The nanobody covered a surface of a bacterial Imm27 family immunity protein where a helix, several strands and their connecting loops came together. Exposed tryptophans and a glycine-rich loop lay among acidic and nonpolar side chains. No experiments informed this work: the structures and the effects on binding were all computed.

Target sequence: MCTLENMDIDSTESEIVGEWIEQSAGKVVANHSCERIDWLVKYALKEISVNGDSWEILYQNPKDGAYWEMSYPSSHMHGGGPPKLSKLSSALAKEKYGASSNT

Starting nanobody sequence: QVQLVESGGGLVQAGGSLRLSCAASGYTGPFYFMGWYRQAPGKERELVAGILSPGNATYYADSVKGRFTISRDNAKNTVYLQMNSLKPEDTAVYYCAARESIVRPDLYWGQGTQVTVSS

Folding the sequences together gives this model.
Amino acid sequence: MCTLENMDIDSTESEIVGEWIEQSAGKVVANHSCERIDWLVKYALKEISVNGDSWEILYQNPKDGAYWEMSYPSSHMHGGGPPKLSKLSSALAKEKYGASSNT
Amino acid sequence: QVQLVESGGGLVQAGGSLRLSCAASGYTGPFYFMGWYRQAPGKERELVAGILSPGNATYYADSVKGRFTISRDNAKNTVYLQMNSLKPEDTAVYYCAARESIVRPDLYWGQGTQVTVSS
Repeated sequence: MCTLENMDIDSTESEIVGEWIEQSAGKVVANHSCERIDWLVKYALKEISVNGDSWEILYQNPKDGAYWEMSYPSSHMHGGGPPKLSKLSSALAKEKYGASSNT
Repeated sequence: QVQLVESGGGLVQAGGSLRLSCAASGYTGPFYFMGWYRQAPGKERELVAGILSPGNATYYADSVKGRFTISRDNAKNTVYLQMNSLKPEDTAVYYCAARESIVRPDLYWGQGTQVTVSS
């Protein structure tokens, strides 16, 4: 059973990659990283902005100010597929999302 | 039990417009994903447009960008597809789809609504 500490971002992490795992023929389940991403975007990270129509969403960790981007690398899969959460530099967050005003 | 009911399909001349609606019931939600797929005869079902709850982030297939707009009304649990500048190539059965949450891969599907674009 996971604790809240297992859900939160580890200081050494630069990405969290969700995956769908085939549990049996025709049955797919989300992996633990999907559960972590869900918890992070609901309870730990602050949603900042969206990048156009590409299913890319910028978040910020209020604990350390770091930027994280949610994306969907298999976006053609059922319902957008599993998510990915990747750390962005402040420079890239500004360039891609106009996030320079975020304090 | 989740049910998705599409409406707004029909016959329209090329260059015309249609607005599809999909009302969801049986889930108090908002859905994590709501979107539209289409399937033309002899082709596989393809994602046309989708909207995700984080940031109401939208996605469009390249073939419909600039012509189609997806939106949703979470209070009514309803998703819309405004289709402008319609082409004969857009002729298909359009299916509403929804996903409950980021941790549940399963899609719910509507019965489909026919869109026919005459030249």

Residues were numbered sequentially along each chain, without an antibody numbering scheme. At the start, the binder's CDR1 and CDR2 loops gathered around target Trp55 and Tyr72, while CDR3 reached target Trp20 and the helix bearing Glu35 and Asp38. Each candidate carried one or more swaps in the binder and was compared with the running best, initially the starting design.

## Position 59

Swapping Tyr59 to Leu in CDR2 gave a better predicted binder, which became the running best. The tyrosine had rested against target Trp55; leucine kept that contact and also reached target Ser54. Binder Ala57 gained target Val50, while binder Pro54 lost target Ile57. A smaller nonpolar side chain may have let the loop settle more comfortably around the tryptophan.

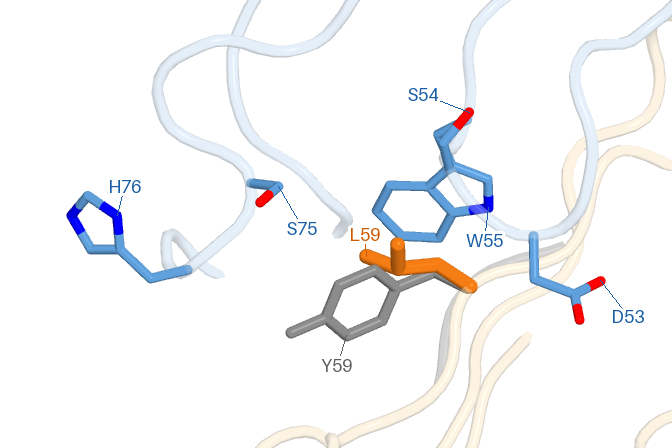
Tyr59 to Leu near target Asp53, Ser54 and Trp55, with the old side chain gray, the new one orange and target residues blue. Only one of the repeated predictions is pictured each time, with dashes for its possible hydrogen bonds; some don't hold up in repeat predictions, and the text doesn't count them.

## Position 33

With Phe33 to Ile in CDR1, the candidate was a far poorer predicted binder. Phenylalanine had spanned target Trp55 and Gly79, whereas isoleucine touched only Trp55. The hydrogen bond from the backbone of binder Gly55 to target Glu47 also disappeared. The shorter, branched side chain probably could not bridge the tryptophan and the glycine-rich loop.

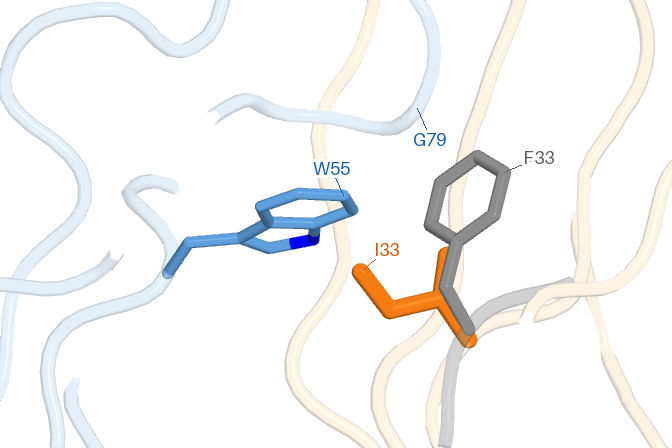
Phe33 to Ile beside target Trp55 and Gly79.

## Position 103

Val103 to Ile, in CDR3, left predicted binding about the same. Both side chains lay against Glu35 and Asp38 on the target helix, so the extra carbon apparently found nothing further to cover.

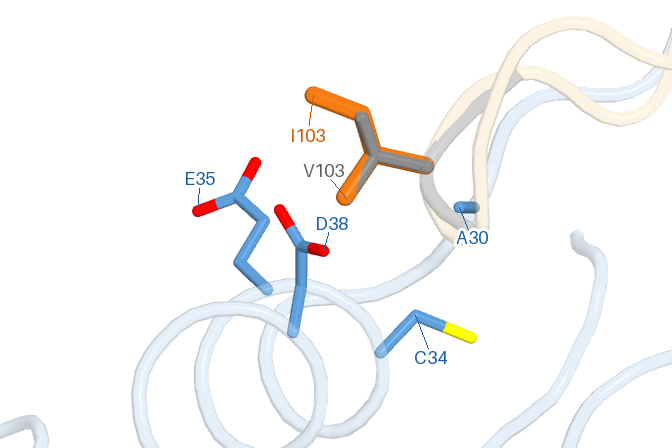
Val103 to Ile near target Cys34, Glu35 and Asp38.

## Positions 29, 54 and 59

Together, Gly29 to Phe, Pro54 to Val and Leu59 to Tyr produced a much poorer predicted binder. Position 29, in CDR1, made no stable contact before or after. In CDR2, proline had touched target Met70, but valine only grazed target Glu47, Val50, Ile57 and Tyr59. The restored binder tyrosine kept target Trp55 without Ser54, and binder Thr58 and Tyr60 both lost target Asp53. Although this candidate undid the earlier leucine swap, the decline could not be assigned to any one change.

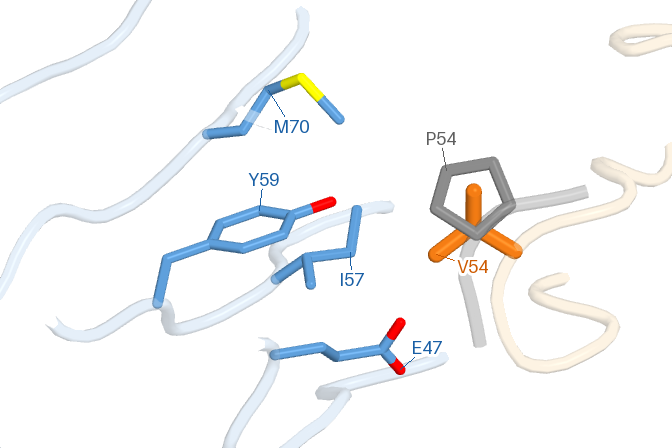
Pro54 to Val among target Glu47, Ile57, Tyr59 and Met70.

## Position 99

A far poorer predicted binder resulted from Arg99 to Lys in CDR3. Arginine had lain against target Trp20 and hydrogen-bonded to the backbone of target Gly79 and Gly81. Lysine retained only the Gly79 bond, and CDR2 contacts with target Val50 and Asp53 were lost as well. Since both residues are positively charged, the difference probably lay in arginine's flat guanidinium group, which can cover a ring and donate hydrogen bonds in several directions.

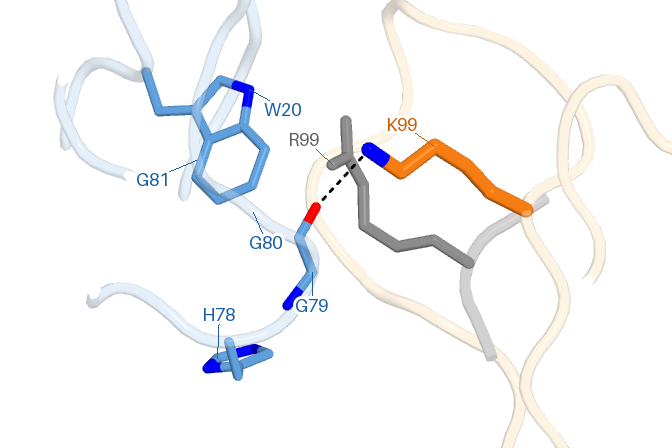
Arg99 to Lys near target Trp20, Gly79 and Gly81.

## Position 33, tyrosine

Phe33 to Tyr gave a comparable predicted binder. The ring still spanned target Trp55 and Gly79, and binder Tyr37 picked up target His78. The added hydroxyl seemed to be accommodated but formed no hydrogen bond with the target.

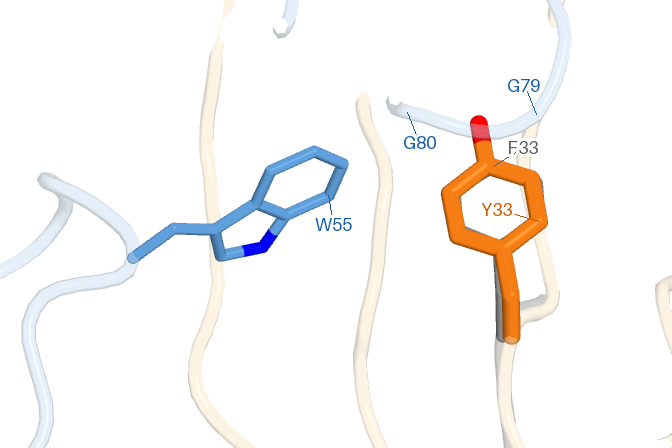
Phe33 to Tyr beside target Trp55, Gly79 and Gly80.

## Position 33, glutamine

Predicted binding was essentially unchanged by Phe33 to Gln. Glutamine stayed against target Trp55 and replaced the ring's contact with target Gly79 by a hydrogen bond to that residue's backbone. Set beside the isoleucine and tyrosine results, this suggested that reaching both partners mattered more than being aromatic.

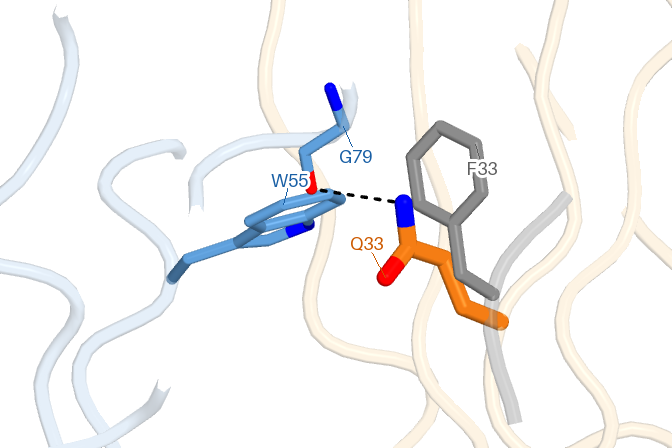
Phe33 to Gln beside target Trp55 and Gly79.

## Position 58

The CDR2 swap Thr58 to Arg yielded neither a better nor a poorer predicted binder. Threonine's hydrogen bond to target Asp53 vanished, and arginine formed no salt bridge in its place. The backbone-to-backbone hydrogen bond with target Ser54 survived, although binder Leu59 lost touch with that serine. Neither lost contact appeared essential.

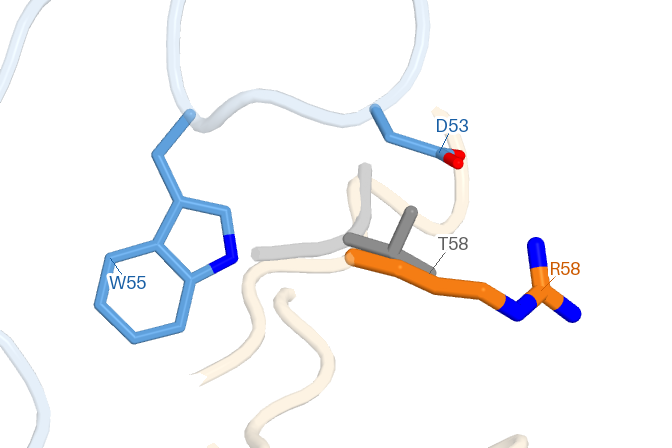
Thr58 to Arg near target Asp53 and Trp55.

## Position 50

Gly50 to Val, in CDR2, made the candidate a much poorer predicted binder. Glycine had hydrogen-bonded through its backbone to target Trp55, whereas valine put a side chain against it. The backbone bonds from binder Ala57 to target Trp55 and from binder Gly55 to target Glu47 were lost, despite new CDR3 contacts. The added bulk probably crowded the tryptophan and displaced CDR2.

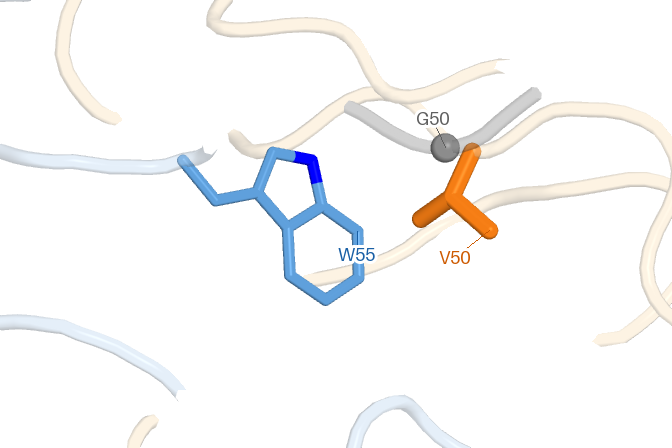
Gly50 to Val beside target Trp55.

## Position 58, methionine

The candidate carrying Thr58 to Met was a poorer predicted binder. Methionine only brushed the target stretch from Gly52 to Trp55, keeping neither the Asp53 hydrogen bond nor the backbone pairing with Ser54. Because arginine had given up the former at no evident cost, the backbone pairing was the likelier cause.

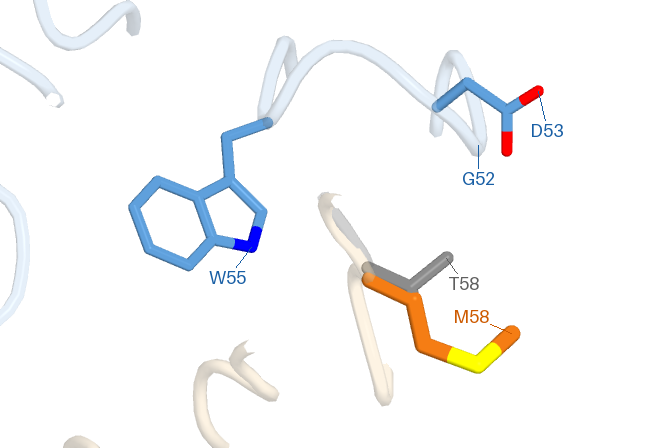
Thr58 to Met near target Gly52, Asp53 and Trp55.

## Position 55

Gly55 to Ile gave a far poorer predicted binder, though the complex could not be modelled with confidence. The backbone of this CDR2 glycine had hydrogen-bonded to target Glu47, and no reliable contacts could be assigned to isoleucine. A branched side chain may have lacked room or prevented the loop from turning as it had with glycine.

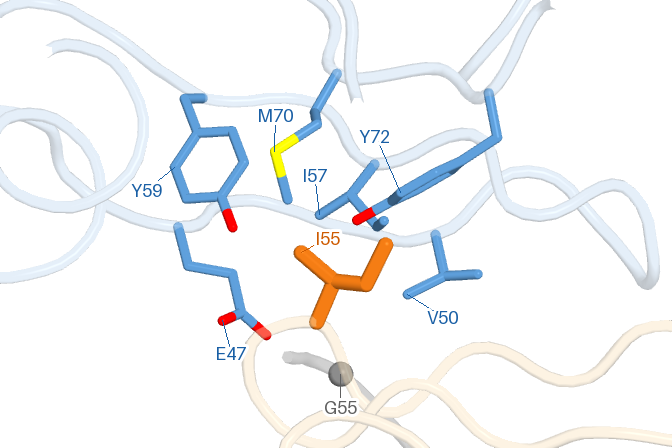
Gly55 to Ile, laid onto the earlier design's pose, near target Glu47, Val50, Ile57 and Tyr72.

## Positions 52, 59 and 102

Combining Leu52 to Phe, Leu59 to Ile and Ile102 to Phe led to a much poorer predicted binder. In CDR2, Phe52 kept target Trp55 but exchanged Tyr72 for Gly80, while Ile59 left target Ser54 and Trp55 and scarcely reached Ser75. In CDR3, Phe102 moved from target Cys34, Asp38 and Pro83 to Val41 and Met70, with a backbone hydrogen bond to target Tyr72. The whole nanobody shifted, perhaps to accommodate the larger rings, but the swaps' separate effects could not be resolved.

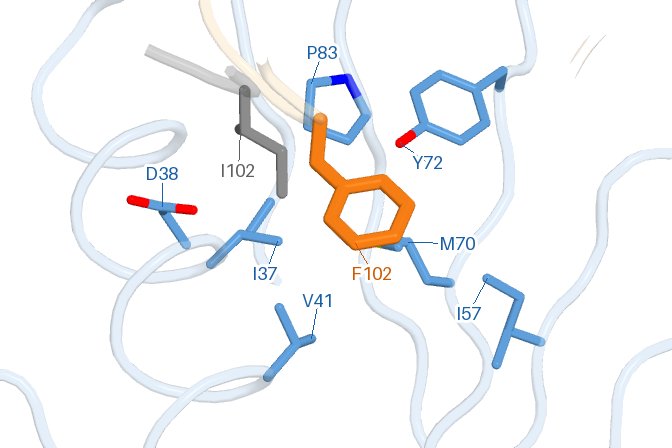
Ile102 to Phe among target Asp38, Val41, Met70, Tyr72 and Pro83.

## Position 102

On its own, Ile102 to Tyr produced a far poorer predicted binder. Tyrosine retained isoleucine's contacts with target Cys34, Asp38 and Pro83, added Ile37 and Met70, and made hydrogen bonds involving Trp20 and the Asp38 backbone. Across the interface, however, binder Thr58 and Tyr60 lost target Asp53, and binder Leu59 lost target Ser54. The ring may have gained its local contacts by levering the rest of the nanobody out of place.

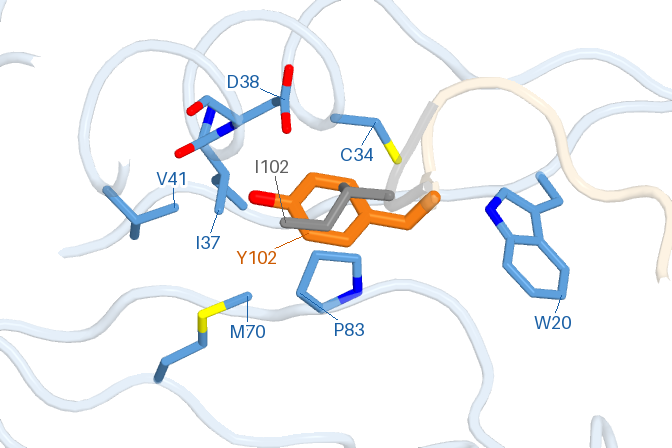
Ile102 to Tyr among target Trp20, Cys34, Ile37, Asp38, Met70 and Pro83.

## Position 105

Pro105 to Val in CDR3 gave a better predicted binder and was carried into the running best alongside Leu59. Both residues sat against target Trp20, Val28, Val29 and Ala30, and valine actually lost a backbone hydrogen bond to target His78. The contacts did not explain the gain; valine may have fitted this nonpolar patch more closely or relaxed the loop.

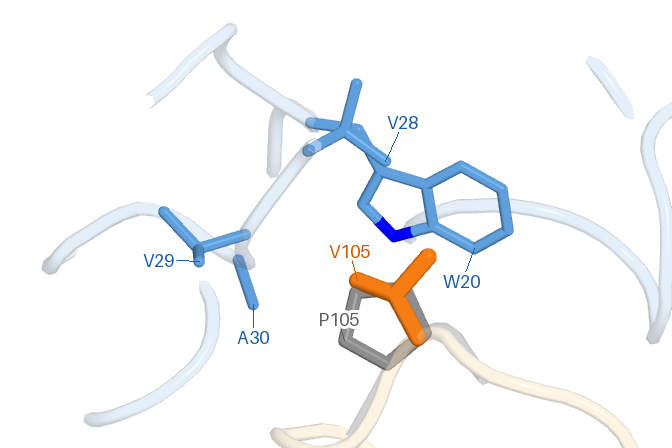
Pro105 to Val against target Trp20, Val28, Val29 and Ala30.

## Positions 54, 58 and 107

The combination of Pro54 to Leu, Thr58 to Val and Leu107 to Thr was a better predicted binder, and all three entered the running best. Leu54 reached Val41 on the target helix, where proline had touched Met70. Val58 rested against target Asp53 instead of hydrogen-bonding to it and preserved the backbone pairing with target Ser54. In CDR3, Thr107 largely withdrew from target His78 and Gly79, while binder Arg99 regained contact with target Trp20. No single swap could be credited.

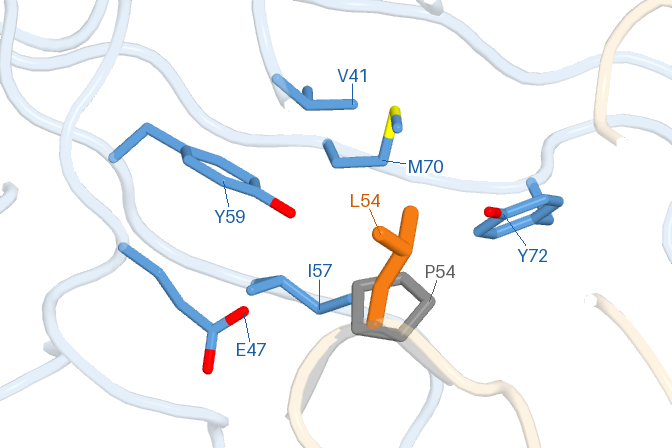
Pro54 to Leu near target Val41, Ile57, Tyr59 and Met70.

## Position 54

Leu54 to Gly left a far poorer predicted binder. Contact with target Val41 disappeared and glycine found no lasting partner; binder Ala57 and Val58 also lost target Val50 and Asp53, respectively. A nonpolar side chain here probably filled space and steadied CDR2, although this comparison did not show that leucine surpassed proline.

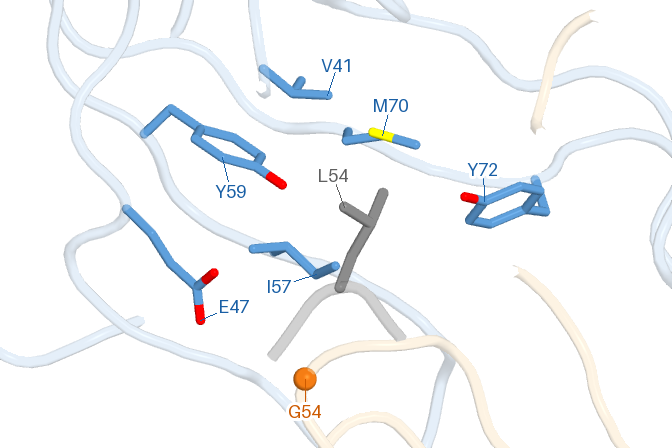
Leu54 to Gly near target Val41, Ile57, Tyr59 and Met70.

## The resulting design

The best design overall carried Pro54 to Leu, Thr58 to Val, Tyr59 to Leu, Pro105 to Val and Leu107 to Thr. It was a far better predicted binder than the starting nanobody, and its interface was modelled with confidence.

Its sequence was: QVQLVESGGGLVQAGGSLRLSCAASGYTGPFYFMGWYRQAPGKERELVAGILSLGNAVLYADSVKGRFTISRDNAKNTVYLQMNSLKPEDTAVYYCAARESIVRVDTYWGQGTQVTVSS

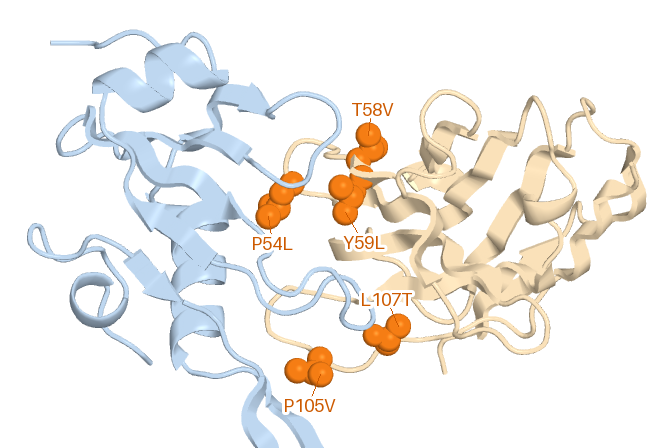
The whole final complex, with the target pale blue, the binder pale orange and side chains that differ from the start as orange spheres.

The predictions favored a binder that closely enclosed target Trp55, using Leu52, Ala57 and leucine rather than tyrosine at 59. Position 33 needed to reach both target Trp55 and Gly79, as Phe, Tyr and Gln did. CDR2 fared best with glycines at 50 and 55, a nonpolar side chain such as leucine at 54, and a residue at 58 that preserved the backbone pairing with target Ser54. In CDR3, the predictions favored arginine at 99 for target Trp20 and the glycine-rich loop, Ile102 and either Val or Ile at 103 against the helix, and valine at 105 on the nonpolar strand patch.

They disfavored branched side chains in place of the two glycines, isoleucine at 33, glycine at 54, methionine at 58, lysine at 99 and a large ring at 102. Extra contacts at one position brought no predicted benefit when CDR2 lost its hold elsewhere.